# Antibody Fv changes against a Flavobacteriales helix-turn-helix protein

The binder covered a surface of the helix-turn-helix type 11 domain-containing protein from Flavobacteriales that ran from a largely polar helical patch to neighbouring strands and the acidic loop between them. All structures and binding outcomes here were predicted by computation, and none was measured in an assay.

Target: MKTTSYLAHESVKPHKERVHTKIIRGLRKIKKGTFEDIANACGLKDQQVWKRLSELKRQDKIIEDGIRICDDSGRPRTIWKIID

Starting Fv: VH: QVQLQESGPGLVKPSETLSLTCTVSGGSISDGSSRYGWIRQPPGKGLEWIGSISSGGSTYYNPSLKSRVTISVDTSKNQFSLKMNSMTAADTAVYYCARQDRPPPGSSSYIQKILPYYWGQGTLVTVSS VL: QSALTQPPSVSGAPGQRVAISCTGSSAIDAKNFVVHWYQQLPRTAPKLLIYGNNQRQSGVPDRFSGSQSGTSASLVITGLQPEDEADYFCQSYDSKRERRVFGTGTKVTVL

Numbering is sequential along each chain, and binder residues are marked VH or VL. At the start, CDR-H1 and CDR-H2 met target Asn40 on the helix, both chains converged on target Asp71 and Asp72 in the loop, and CDR-L3 reached target Arg75.

## Round 1: VH Gly32→Asp, VH Ser52→Tyr, VL Asn32→Tyr

In the prediction, this triple variant seemed to bind far less strongly than the starting design. Previously, the VH Gly32 backbone had hydrogen-bonded to target Asn40, VH Ser52 had bonded to target Asp72, and VL Asn32 had rested against target Ile69. The variant could not be placed reliably, and no single change could be blamed.

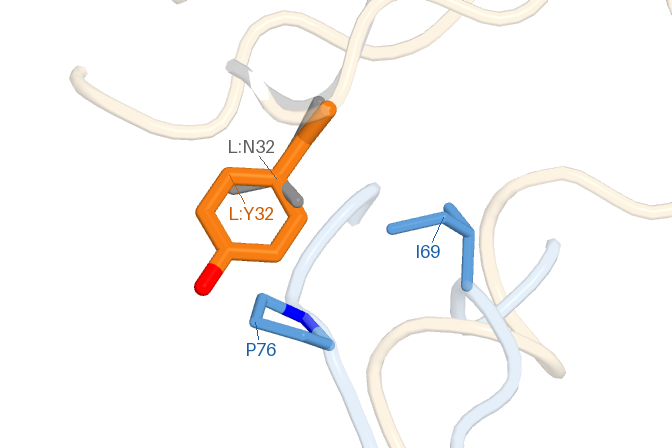
VL Asn32→Tyr laid onto the earlier pose beside target Ile69 and Pro76, with the old side chain gray, the new one orange and target residues blue. Each close-up shows one of several predicted models, with close polar atoms joined by dashes; some don't hold up in repeat predictions, and the text doesn't count them.

## Round 2: VH Tyr110→Asp

The computed verdict on VH Tyr110→Asp was a gain, and the change was kept. This CDR-H3 tyrosine had only grazed target Ile67, and the aspartate found no lasting partner, so local contacts did not explain the result. Elsewhere, VH Tyr60 gained a hydrogen bond to target Glu36, and VH Ser58 and VH Arg102 settled against target Asp46 and Arg68, respectively. VH Ser34 and VH Ser55 lost their bonds to target Asn40.

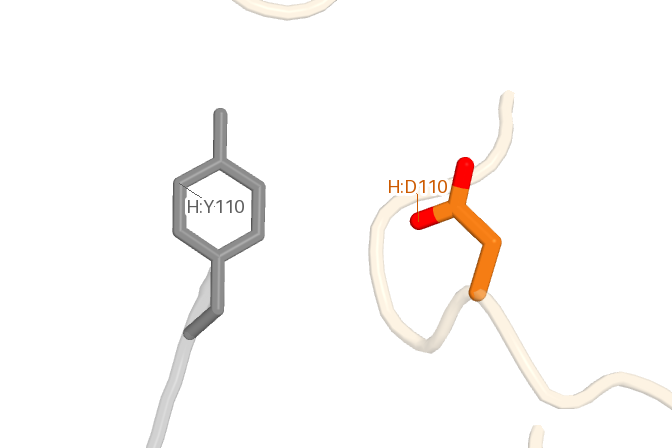
VH Tyr110→Asp with the old binder laid onto the new pose and no target residue near enough to draw.

## Round 3: VL Glu98→Asp

After VL Glu98→Asp, predicted affinity fell far below that of the best design so far. The CDR-L3 glutamate had lain against target Ser73 and Arg75, forming a salt bridge with the latter. Aspartate keeps the charge but is a methylene shorter, so it may have lacked the reach, although the variant gave no dependable pose to confirm this.

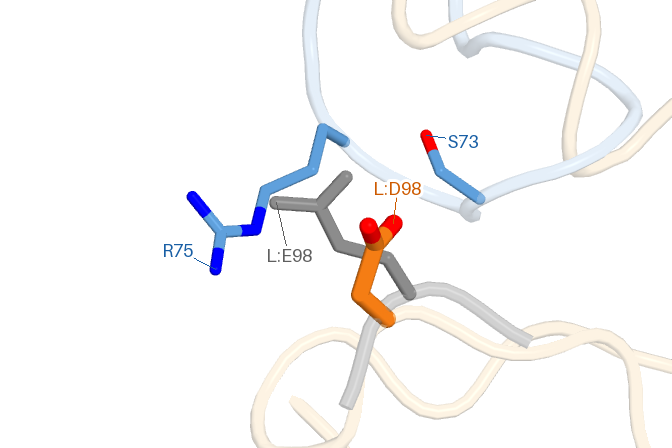
VL Glu98→Asp laid onto the earlier pose, with target Ser73 and Arg75.

## Round 4: VH Ser52→Arg

The modelled effect of VH Ser52→Arg on binding was strongly negative. The CDR-H2 serine had hydrogen-bonded to target Asp72, and the variant's placement was uncertain. Although arginine complements an acid in charge, this site probably had room only for a small side chain, which would also fit the tyrosine tried in round 1.

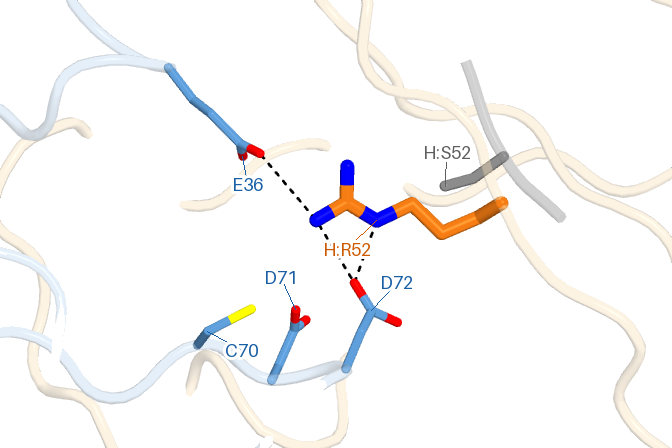
VH Ser52→Arg with target Glu36, Cys70, Asp71 and Asp72.

## Round 5: VH Gly56→Ser

The VH Gly56→Ser variant appeared in the prediction to bind more strongly, and it became the best design so far. Glycine at this CDR-H2 position had merely brushed target Leu44 and Lys45. Serine nestled against target Gly43 and Leu44 and hydrogen-bonded to the Leu44 backbone. A small hydroxyl suits accessible loop backbone, and this plausibly outweighed the lost bond from VH Gln112 to the backbone of target Ile69.

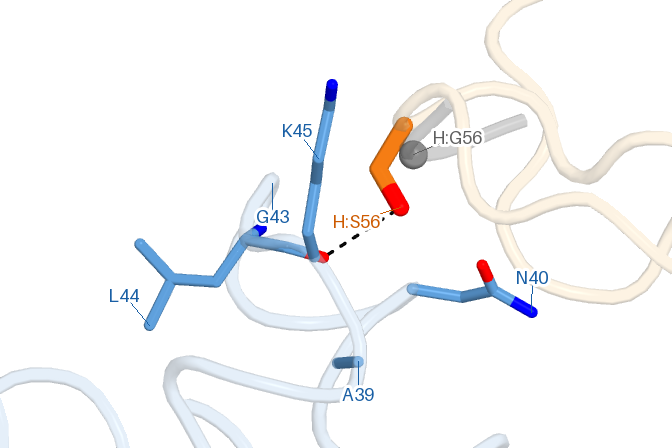
VH Gly56→Ser with target Ala39, Asn40, Gly43, Leu44 and Lys45.

## Round 6: VH Gln100→Arg

For VH Gln100→Arg, the computed verdict was a large loss, so glutamine stayed. It had hydrogen-bonded from CDR-H3 to target Asp71. Arginine could in principle pair with that acid, but no trustworthy pose emerged, leaving the loss unexplained.

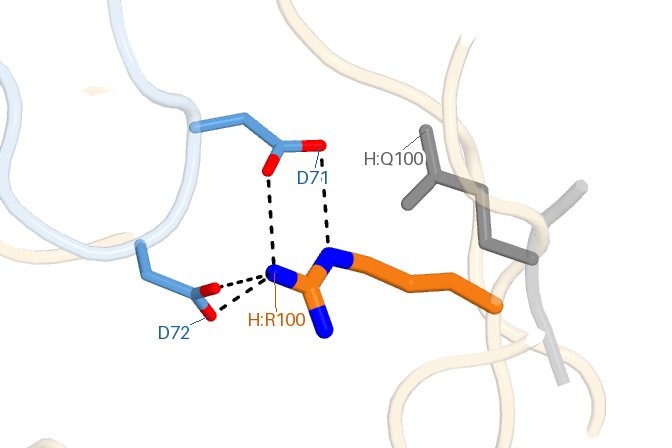
VH Gln100→Arg with target Asp71 and Asp72.

## Round 7: VH Ser55→Tyr

After VH Ser55→Tyr, the binder showed a large loss in predicted affinity. The ring leaned on target Asn40, which the CDR-H2 serine had scarcely reached in the best design so far. In CDR-H3, however, VH Pro103 lost its backbone bond to target Arg68, VH Pro104 left target Ile30, and VH Pro105 left target Arg68. The local contact apparently came at the expense of another loop's fit.

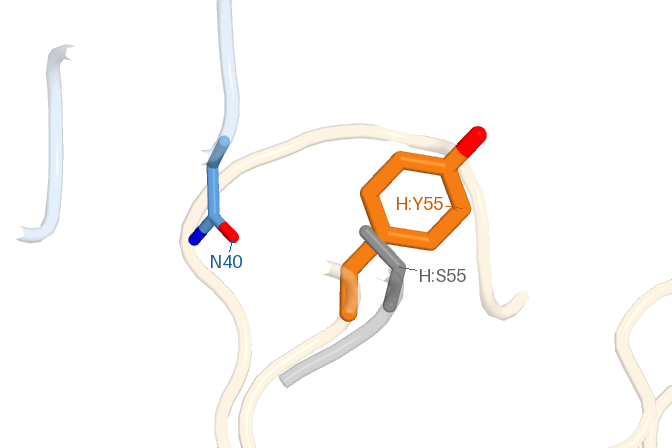
VH Ser55→Tyr with target Asn40.

## Round 8: VH Gly32→Ile, VH Ser54→Thr, VH Arg102→Tyr

The joint effect of these changes on predicted binding was strongly negative. VH Gly32 and VH Ser54 had been at the fringe of target Asn40. VH Arg102 had formed a salt bridge with target Asp71 while lying against the like-charged target Arg68. Losing that bridge may have mattered, but the pose was unreliable and the changes could not be separated.

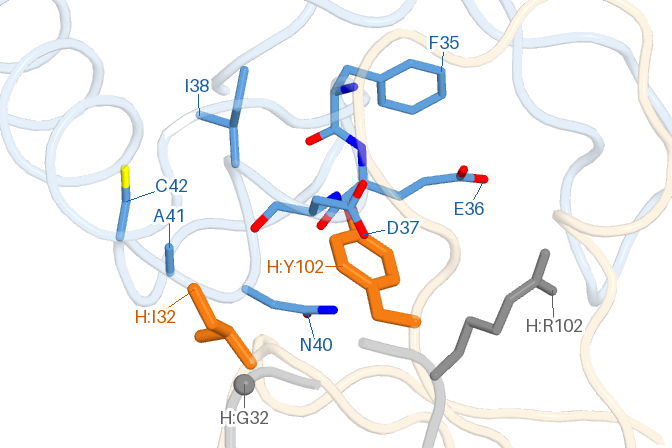
VH Arg102→Tyr and VH Gly32→Ile laid onto the earlier pose, with target residues including Glu36, Asp37, Asn40 and Ala41.

## Round 9: VH Gly57→Glu, VH Gly106→Thr, VL Asp94→Gly, VL Arg99→Asn

As modelled, this variant seemed to bind less strongly than the best design so far. All four positions made only glancing contact before and after: VH 57 near target Lys45, VH 106 near target Lys32, and the VL pair along target Asp72 to Arg75. VH Ser108 gained contact with target Asp65, while VL Ser95 stopped resting on target Gly74 and Arg75. Exchanging glycines alters backbone freedom, so the loss may have reflected reshaped loops.

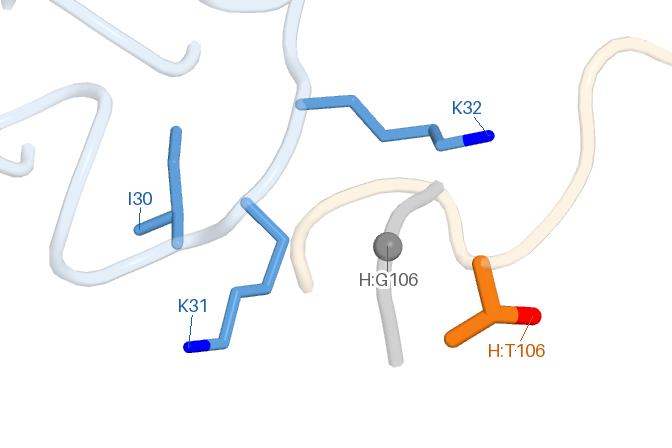
VH Gly106→Thr with target Ile30, Lys31 and Lys32.

## Round 10: VH Gly32→Ile, VH Ser58→Asn, VH Gln100→Arg

The computed verdict on this combination was a gain, and all three changes were carried forward. VH Ile32 in CDR-H1 replaced a marginal contact with packing against target Lys29, Ile30 and Ala41, whose aliphatic surfaces suit isoleucine, and its backbone bonded to target Asn40. VH Asn58 gave up serine's bond to the target Asp46 side chain but kept the backbone bond, added another to the target Leu44 backbone, and lay against target Lys45. VH Arg100 formed a salt bridge with target Asp71, as did VL Arg100, while VH Arg102 lost its own.

The same arginine had fared very poorly alone in round 6, and the isoleucine had been part of the losing set in round 8. The benefit therefore appeared to depend on the combination.

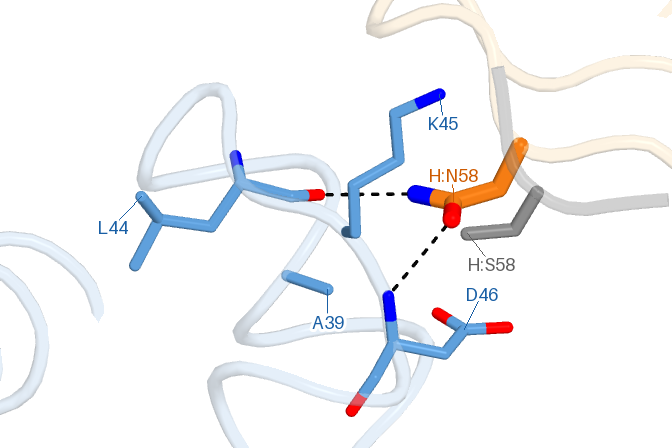
VH Ser58→Asn with target Ala39, Leu44, Lys45 and Asp46.

## Round 11: VH Arg100→Met

After VH Arg100→Met, expected affinity dropped, and arginine was retained. Methionine made no stable target contact in place of the salt bridge to target Asp71. The pose shifted, bringing VH Arg35 and VH Asn58 onto target Asn40 but breaking the bonds from VH Ser52 to target Asp72 and from VH Ser56 to target Asn40. In this background, a long side chain without a polar tip seemed insufficient.

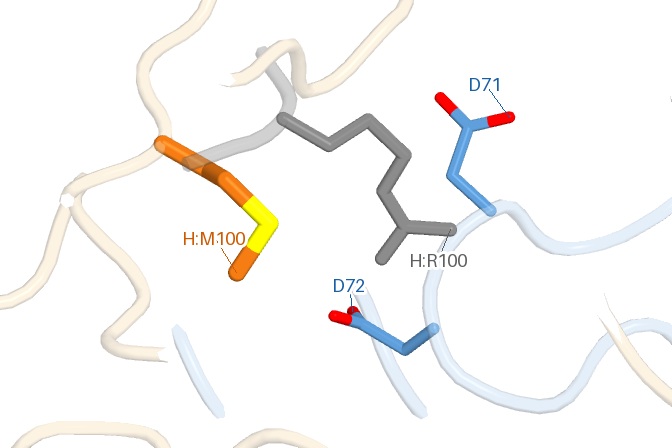
VH Arg100→Met with target Asp71 and Asp72.

## Round 12: VL Arg100→Lys

The predicted effect of VL Arg100→Lys on binding was about neutral, and it was not adopted in this round. The CDR-L3 arginine had formed salt bridges with target Asp71 and Asp72. Lysine lost these but stayed against Asp71 and made a backbone-to-backbone bond with Asp72. Those bridges thus looked dispensable, perhaps because VH Arg100 also supplied positive charge nearby.

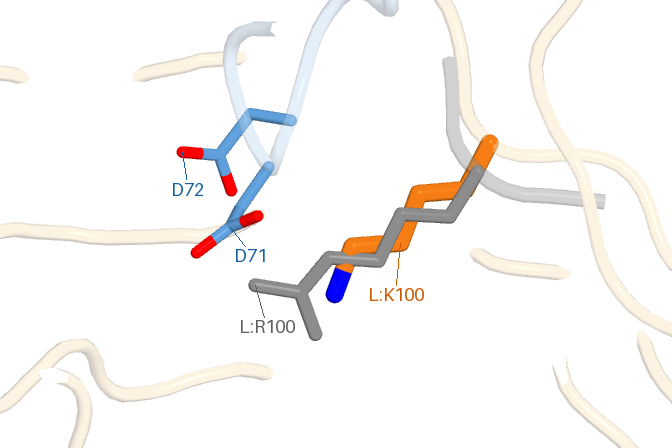
VL Arg100→Lys with target Asp71 and Asp72.

## Round 13: VH Ser33→Phe, VH Ser55→Tyr, VL Gln55→Asn, VL Arg100→Lys

This variant seemed, by prediction, to bind more strongly than the best design so far, and all four changes were kept. VH Phe33 covered target Ile30 and Asp37, where serine had made no persistent contact. VH Tyr55 traded serine's hydrogen bonds to target Asn40, present again by this stage, for packing against it. VL Lys100 this time kept the salt bridge to target Asp71, while VL 55 in CDR-L2 remained without a regular partner.

Added nonpolar contact on the helices was a plausible reason, since the tyrosine alone had been strongly unfavorable in an earlier background and the lysine alone neutral. However, the phenylalanine was never tested separately.

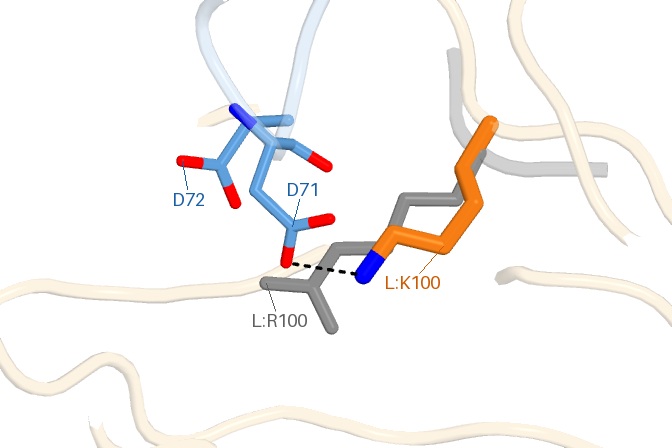
VL Arg100→Lys beside target Asp71 and Asp72.

## Round 14: VH Arg102→Tyr, VL Asn32→Tyr, VL Tyr93→Phe

The computed verdict on these aromatic changes was a loss. VH Tyr102 rested on target Asp71, removing the like-charge approach to target Arg68 but also arginine's packing there and its bond to the target Ile69 backbone. VL Phe93 spread further over the target but lacked the hydroxyl that had bonded to target Asp71. VL Tyr32 reached target Pro76 as well as Ile69. Lost hydrogen bonds may have contributed, as may the withdrawal of VH Ile32 and VH Phe33 from target Asp37.

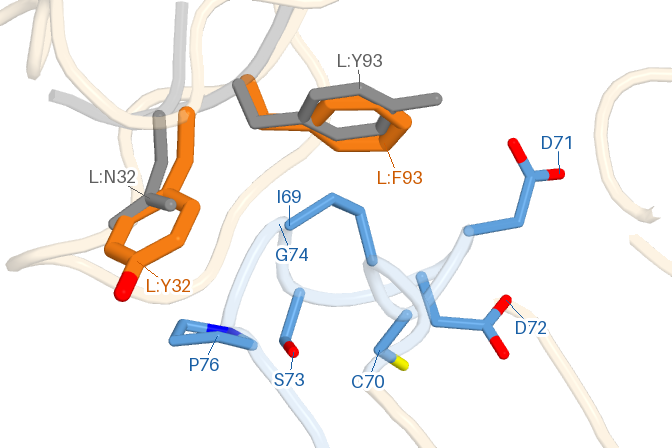
VL Tyr93→Phe and VL Asn32→Tyr with target Ile69 through Gly74 and Pro76.

## Round 15: VL Asn32→Tyr

After VL Asn32→Tyr alone, predicted affinity was lower than for the best design so far. The CDR-L1 tyrosine again added target Pro76 to the existing Ile69 contact, but VH Ile32 came away from target Ile30 and Asp37, and VH Phe33 from Asp37. Bulk on the strand side may have eased CDR-H1 off the helices, which would be consistent with the losses in rounds 1 and 14.

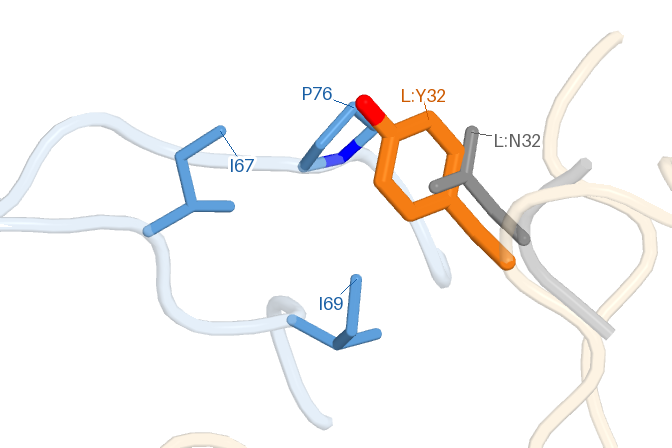
VL Asn32→Tyr with target Ile67, Ile69 and Pro76.

## The changes carried forward

The round 13 design was best overall, with a confidently modelled interface and far better predicted binding than the start. It carried Gly32→Ile, Ser33→Phe, Ser55→Tyr, Gly56→Ser, Ser58→Asn, Gln100→Arg and Tyr110→Asp in VH, and Gln55→Asn and Arg100→Lys in VL.

Final Fv: VH: QVQLQESGPGLVKPSETLSLTCTVSGGSISDIFSRYGWIRQPPGKGLEWIGSISYSGNTYYNPSLKSRVTISVDTSKNQFSLKMNSMTAADTAVYYCARRDRPPPGSSSDIQKILPYYWGQGTLVTVSS VL: QSALTQPPSVSGAPGQRVAISCTGSSAIDAKNFVVHWYQQLPRTAPKLLIYGNNNRQSGVPDRFSGSQSGTSASLVITGLQPEDEADYFCQSYDSKRERKVFGTGTKVTVL

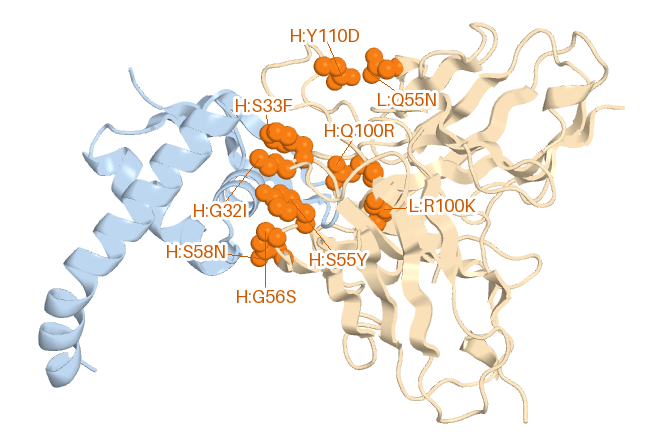
The whole final complex, with the target pale blue, the binder pale orange and side chains that differ from the start as orange spheres.

## What the predictions favored

Around target Asp71 and Asp72, the predictions favored positive charges and hydrogen-bond donors: VH Arg35, a small VH Ser52, VL Tyr93, lysine or arginine at VL 100, and VH Arg100 when accompanied by its round 10 partners. On the helices, they favored nonpolar VH Ile32 and VH Phe33 near target Ile30, with compact polar VH Ser56 and VH Asn58 along target Asn40 to Asp46. On the strands, CDR-H3 lay along target Arg68, and target Arg75 was better served by glutamate than aspartate at VL 98.

The predictions argued against bulk at VH 52, tyrosine at VL 32 and methionine at VH 100, and against both combinations that put tyrosine at VH 102. They also disfavored introducing VH Arg100 or VH Tyr55 alone, as each was accepted only alongside other changes.